# A nanobody against bacterial translation initiation factor IF-1

## The starting design and how it sits

The starting design is a nanobody (VHH) that lies across the strands of bacterial translation initiation factor IF-1 and reaches a neighbouring helix. All structures and effects on binding described here are computed predictions, not measurements.

Target sequence: MAKEELIEMEGKVTNVLRNQCYRVELENGKEVHAYTSGKMRRFRIRIVLGDKVILEMSPYDLTKGRINYRVKN

Starting nanobody: QWQLVESGGGLVQAGGSLRLSCTASGFIFSSLILGWYRQTAGNEREWVAFINTRGSTNYADSVEGRFTISRDNAKNTVYLQMNSLKPEDTAVYYCAAIDLNERTAEATIYWGQGTPVTVSS

Predicted starting complex, target first:
């Protein structure tokens, strides 16, 4: 069995907030507060309303996620 | 050129089991996040399960406890073991491969053609 591991989820950005933060609607219908990873900041990835993203979430706090990738369309 | 080829779909009675397979080519398979989605006529595609590069899994609430996703990196294949099937599991099941680009922090989702599953009562 996998021990304490983070969960990857896909979501869609529903609101752009201050300080590289976003609201994201997950594929399960729930909305979470998300922030970009240090990797995305170093690469200066722009995330806009409606973008699909891949998030990393802790099973201990399902209200927050870290955005690691923007899905290319 | 890449391919994702699903197999294992078919007709099964409620309470039965099916095992879906998806074989990938043209990818570095060990670096993919893999998943299964399903779609019924007139509805949006529904997420079923993911398995990440480390083998960690997550599932939609509607299938947790009944479905198991697994991967065999030596065979470039991801599986979905579907147990205790219900009529509401009837759908076309799609394999998804999520290719992560570390240099750009972008992800691309690739889709198979789908394999139909019918669960009769």
């Amino acid at each position: 069995m996998a021990k304490e591991e983070l969960i990857e989820m896909e979501g869609k950005v529903t609101n752009v907030l201050r300080n590289q933060c976003y609201r994201v609607e997950l594929e399960n219908g729930k909305e979470v507060h998300a922030y970009t990873s240090g990797k995305m900041r170093r690469f200066r990835i722009r995330i806009v309303l409606g973008d699909k993203v891949i998030l990393e979430m802790s099973p201990y706090d399902l209200t927050k996620g870290r955005i690691n990738y923007r899905v290319k369309n | 050129q890449w391919q994702l080829v699903e197999s294992g779909g078919g007709l099964v009675q409620a309470g039965g089991s099916l095992r879906l397979s998806c074989t990938a080519s043209g990818f570095i398979f060990s670096s993919l996040i893999l998943g299964w989605y399903r779609q019924t006529a007139g509805n949006e595609r529904e997420w079923v399960a993911f398995i990440n590069t480390r083998g960690s899994t997550n599932y939609a609430d509607s299938v947790e406890g009944r479905f198991t996703i697994s991967r065999d990196n030596a065979k470039n294949t991801v599986y979905l073991q579907m147990n205790s099937l219900k009529p509401e599991d009837t759908a076309v099941y799609y394999c998804a491969a999520i290719d992560l680009n570390e240099r750009t922090a972008e992800a691309t989702i690739y889709w198979g053609q789908g394999t139909p599953v019918t669960v009769s009562s």

Numbering is sequential along each chain and follows no antibody scheme. On one side of the interface, CDR2 meets the target's E5 to M9 stretch, with I33 of CDR1 against target E8 and framework residues Y37 and W47 alongside. On the other, CDR3 pairs its backbone with target R70 and K72, covers target I54, Y69 and V71, and meets the helix at target K39 and F43.

## The strand face and the helix

The first change to the binder is I33L, and the predicted result is stronger binding. Both side chains rest against target E8, so the contacts do not explain the gain, though leucine's different branching may fit more comfortably. This mutant becomes the working design, the best so far, on which each new mutant is built and against which it is judged.

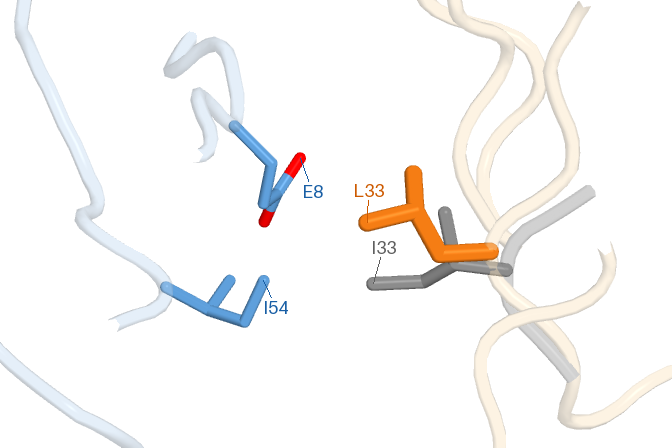
I33L beside target E8 and I54, with the old side chain gray, the new one orange and target residues blue. The close-ups each come from a single predicted structure, whose polar contacts are dashed; the text follows the consensus of the predictions, so the two can differ.

In the N58Y mutant, predicted recognition of IF-1 is far poorer than in the working design. N58, in CDR2, lies against target I7 and hydrogen-bonds to the backbone of target E8. The mutant cannot be placed reliably on the target, so crowding by the large ring is only a guess. N58 stays.

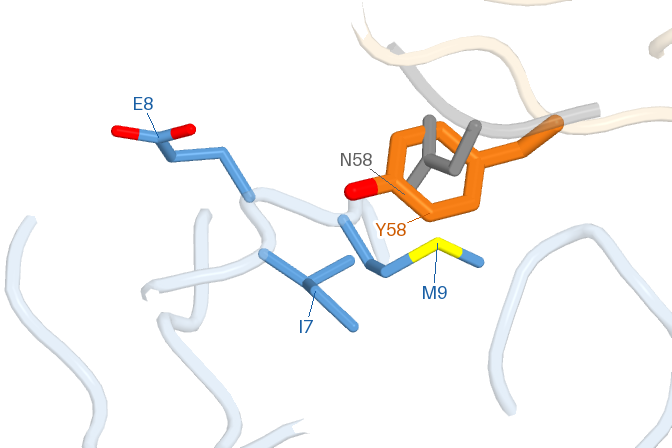
N58Y with target I7, E8 and M9.

Consider A105L, which is expected to improve binding. Alanine at this CDR3 position touches target K39 and F43. Leucine also reaches target M40, I45 and Y69, and keeps the backbone hydrogen bond to target R70. The longer side chain probably buries a greasy patch by the helix that a methyl group leaves open. A105L is carried forward.

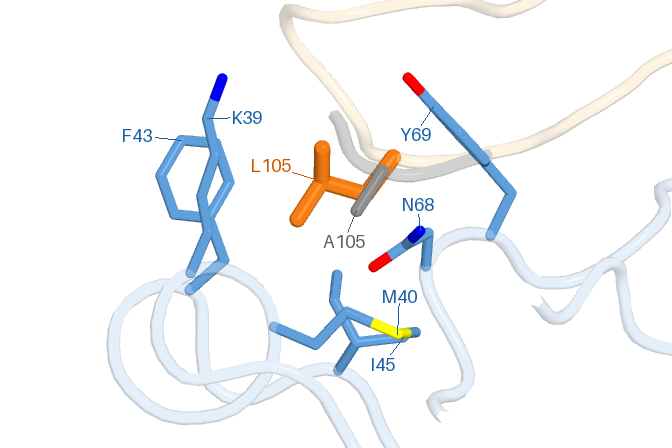
A105L among target K39, M40, F43, I45 and Y69.

Changing the binder by I98V has no net effect on modelled binding. The shorter CDR3 side chain only grazes target I54, where isoleucine sits snugly. Elsewhere, binder F50 leaves target M9, while binder Y37 and S56 gain hydrogen bonds to target E27 and E5 respectively. These shifts may cancel out, and I98 is retained.

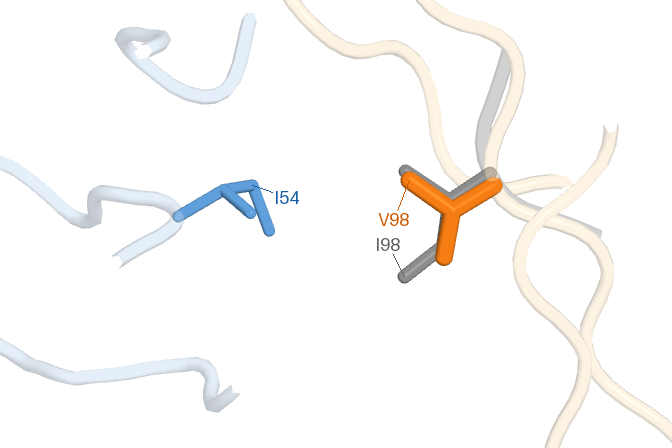
I98V next to target I54.

The L100R/L105G mutant is predicted to recognise the target less well than the working design. Arginine still leans on target Y69, as L100 does. Glycine keeps the backbone bond to target R70 but gives up all of leucine's packing around the helix. That loss is the likelier cause, although the pair does not separate the two mutations. Neither is kept.

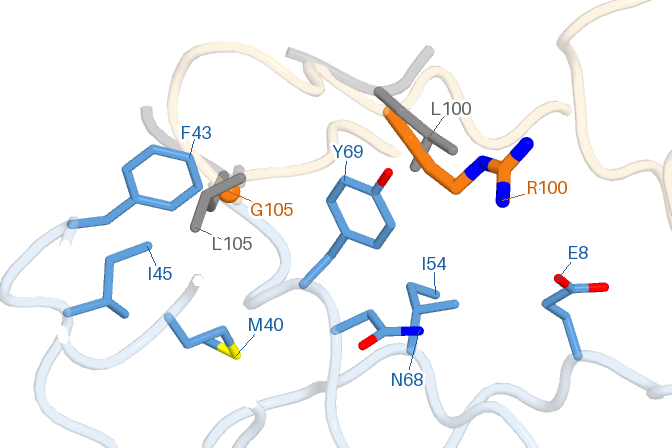
L100R/L105G with target residues including M40, F43, I45 and Y69.

## Around target E8 and M9

Take N58F, which weakens predicted binding. The ring stays against target I7 but cannot make asparagine's hydrogen bond to the target E8 backbone, and binder F50 shifts from target M9 and E10 onto E8. Together with the tyrosine result, this suggests that an aromatic ring is too bulky here. The mutation is dropped.

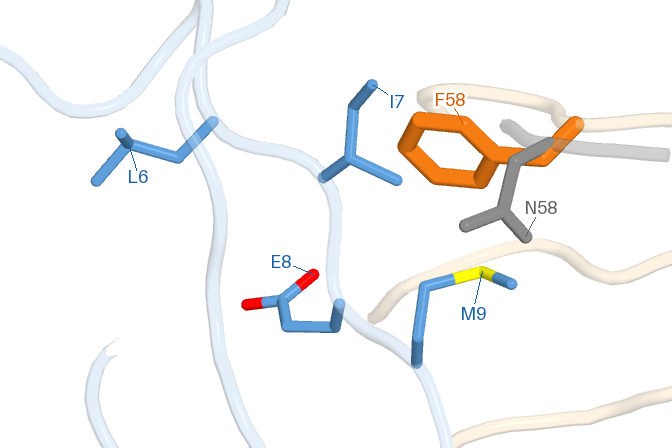
N58F along target L6, I7, E8 and M9.

The binder next receives L33H, and computed binding is impaired. Histidine replaces leucine's packing against target E8 with a hydrogen bond, but binder N52 loses its own bond to that glutamate, and F50 again moves off target M9 and E10 onto E8. The new polar contact seems to compete with an existing one. L33 stays.

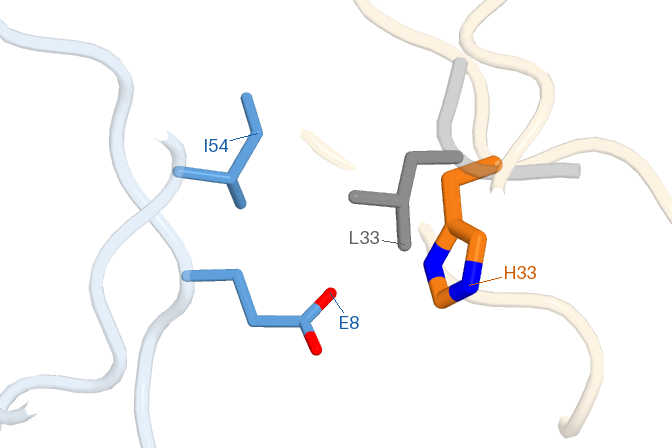
L33H beside target E8 and I54.

With L33F/F50M, modelled recognition falls below that of the working design. Phenylalanine still contacts target E8, but methionine only brushes target E8 and E10, whereas the F50 ring covers target M9 and E10. Binder I98 also loses target I54, and binder L105 loses target I45. Either extra bulk at 33 or the missing ring at 50 could loosen the fit, and both mutations are set aside.

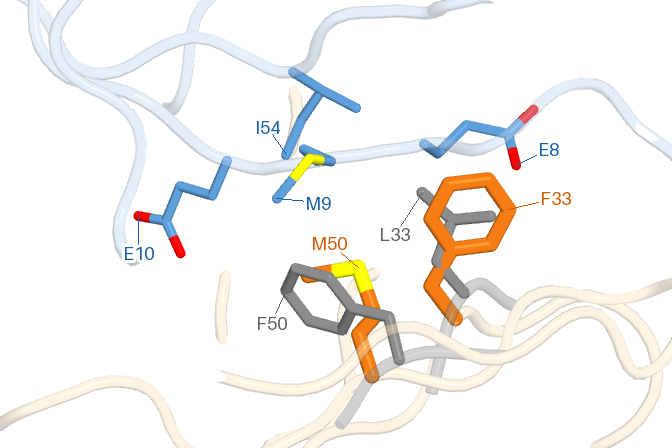
L33F/F50M with target E8, M9, E10 and I54.

## CDR3 at the helix, CDR2 at the N-terminal stretch

Consider L105V, which is expected to worsen binding. Valine keeps contact with target K39, M40, F43 and I45 but falls short of target Y69. A new backbone hydrogen bond between binder E102 and target K39 evidently does not compensate. Shorter reach or branching close to the backbone may be responsible, and leucine remains.

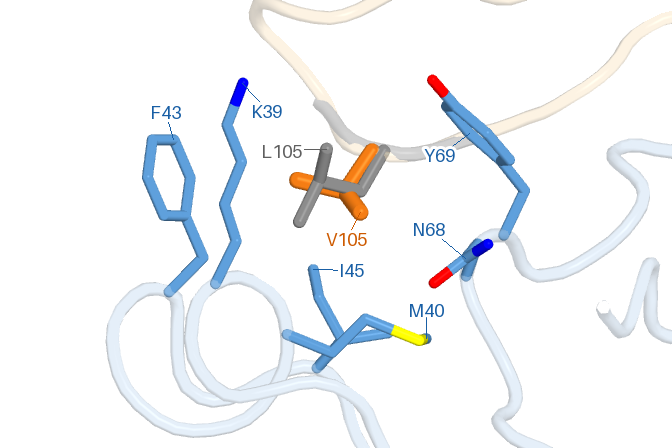
L105V among target K39, M40, F43, I45 and Y69.

When the binder is changed by N58T/N101D, the prediction is enhanced binding. Threonine gives up the hydrogen bond to the target E8 backbone and nestles against both I7 and M9 of the target. That bond therefore looks dispensable, which supports size as the trouble with the aromatic rings. CDR3 residue 101 hardly meets target Y69 in either form. The visible change is at 58, but neither mutation is tested alone, and both enter the working design.

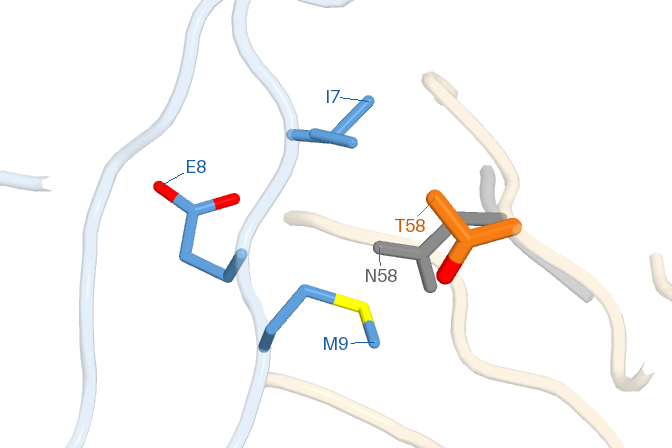
N58T with target I7, E8 and M9.

In the E102K mutant, predicted recognition is about equal to that of the working design. The CDR3 glutamate forms a salt bridge with target K39, and both hydrogen-bonds to and rests on target Y69. Lysine retains only the backbone hydrogen bond to target K39. The contacts do not explain why reversing the charge costs so little. E102 is retained.

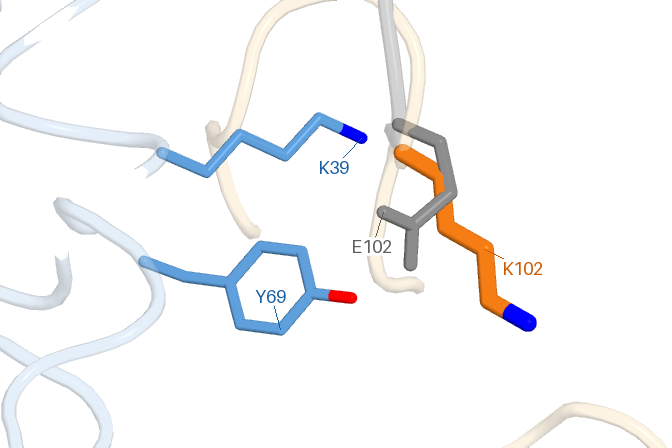
E102K beside target K39 and Y69.

Now take S56A/I109T, which improves computed binding. In CDR2, alanine settles against target E5, where serine only skims target E5, L6 and I7. In CDR3, threonine has just a glancing contact with target E10 and V71 in place of isoleucine's firmer one with V71, and binder Y37 loses its hydrogen bond to target E10. These mixed changes do not clearly account for the gain or assign it to either mutation. Both are carried forward.

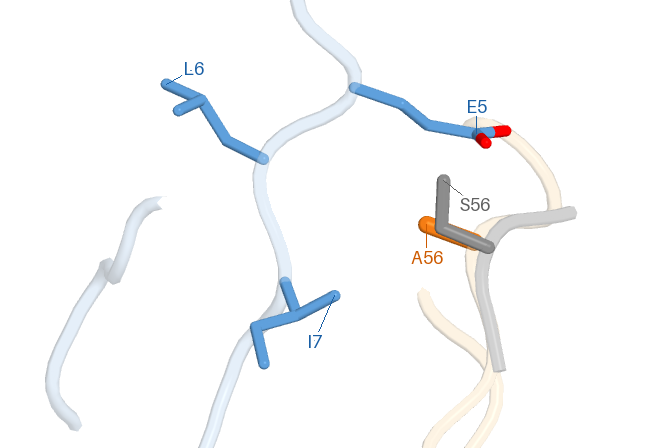
S56A along target E5, L6 and I7.

## The charged contacts and the CDR3 face

The binder is altered by N52R/E106F, and weaker binding is predicted to follow. In CDR2, arginine keeps the hydrogen bond to the target L6 backbone and adds a salt bridge to target E56, but it merely lies against target E8, to which asparagine hydrogen-bonds. Nearby binder R54 loses its bond to the target L6 backbone and its salt bridge with target E8. In CDR3, phenylalanine touches target R70 and K72 but cannot replace glutamate's salt bridge with R70. Disrupted polar pairing at either site could be the cause, and neither mutation is kept.

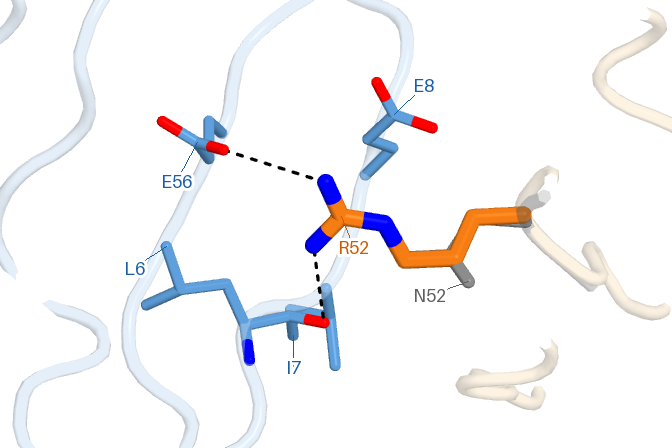
N52R with target L6, I7, E8 and E56.

For the L105I mutant, expected recognition is poorer than for the working design. Leucine at this stage touches target K39, M40 and F43. Isoleucine touches these plus target I45 and Y69, so lost contacts cannot be the explanation. Like valine, it branches at the beta carbon, which may suit this stretch of CDR3 less well. L105 stays.

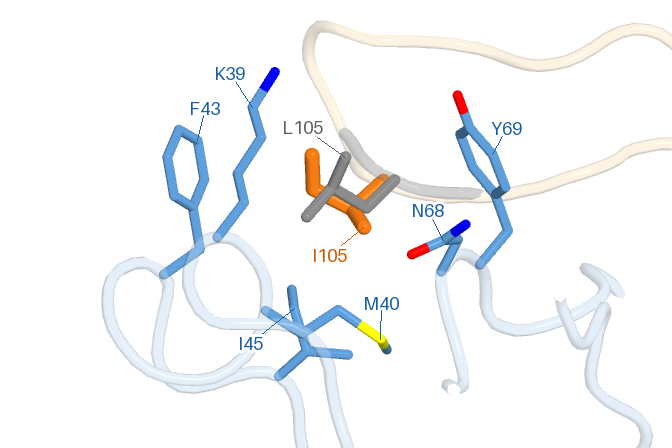
L105I among target K39, M40, F43, I45 and Y69.

Consider D99E/L105G, which worsens modelled binding. CDR3 residue 99 has no lasting contact with the target as either acid. Glycine again strips away the packing against the helix, and binder E102 loses its backbone hydrogen bond to target K39. This fits a need for leucine at 105, though an indirect effect of D99E cannot be excluded. The pair is dropped.

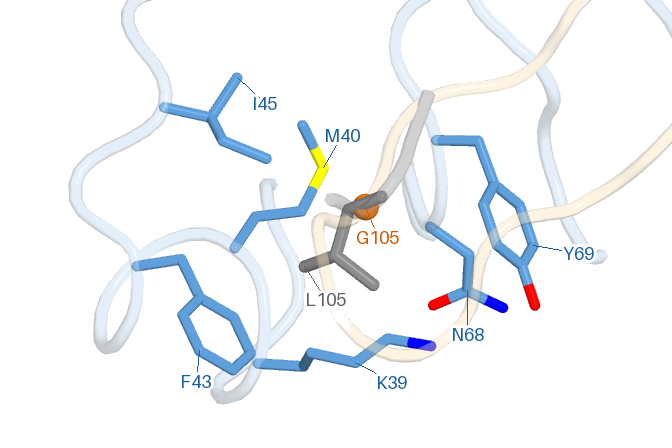
L105G with target K39, M40, F43, I45 and Y69.

Changing the binder by T57V/I98Q leaves predicted binding about where it is. CDR2 residue 57 only grazes target I7 before and after. Glutamine at 98 trades packing against target I54 for a hydrogen bond to target E10, while binder N52 gains packing against target E8 and binder E102 loses its backbone bond to target K39. The exchange appears roughly even, and the working design is unchanged.

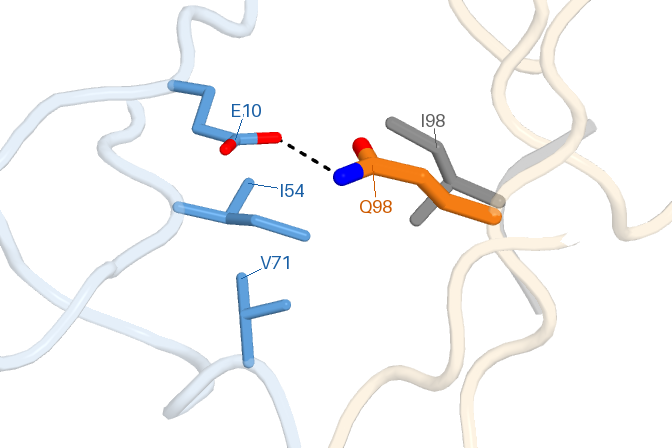
I98Q near target E10, I54 and V71.

## The whole interface

The best design overall carries I33L/S56A/N58T/N101D/A105L/I109T. It is predicted to bind far better than the starting design, and its interface is modelled with confidence.

Final nanobody: QWQLVESGGGLVQAGGSLRLSCTASGFIFSSLLLGWYRQTAGNEREWVAFINTRGATTYADSVEGRFTISRDNAKNTVYLQMNSLKPEDTAVYYCAAIDLDERTLEATTYWGQGTPVTVSS

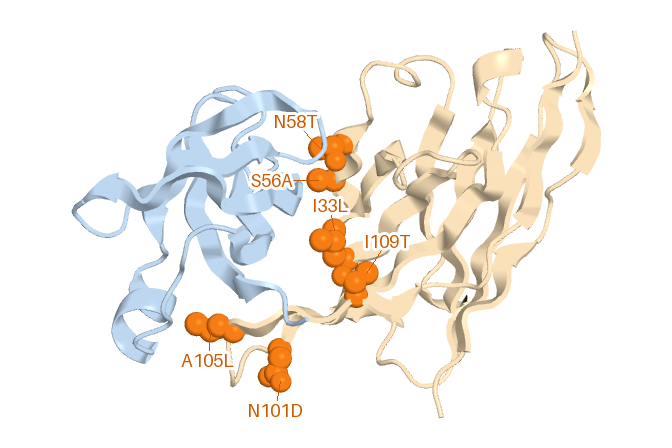
The final complex, with IF-1 pale blue, the nanobody pale orange and the side chains that differ from the start as orange spheres.

In CDR3, the predictions favor leucine at 105 against target K39, M40 and F43, next to the backbone pairing of binder 105 and 107 with the target's R70 to K72 stretch. Alanine, valine and isoleucine all do less well there, as do both glycine-containing mutants. L100 covers target Y69, and E106 pairs with target R70. Positions 98 and 102 appear more tolerant than their contacts suggest.

Along the target's N-terminal stretch, the predictions favor leucine at 33 and compact side chains at 56 and 58, although A56 and T58 are supported only in company with T109 and D101. Aromatic W47 and F50 cover target M9, while N52 and R54 supply polar partners for target E8 and the L6 backbone. The changes to avoid are aromatic rings at 58, histidine at 33, small or beta-branched residues at 105, and probably any mutation that pulls F50 off its patch or disrupts the polar contacts around target E8 without compensation.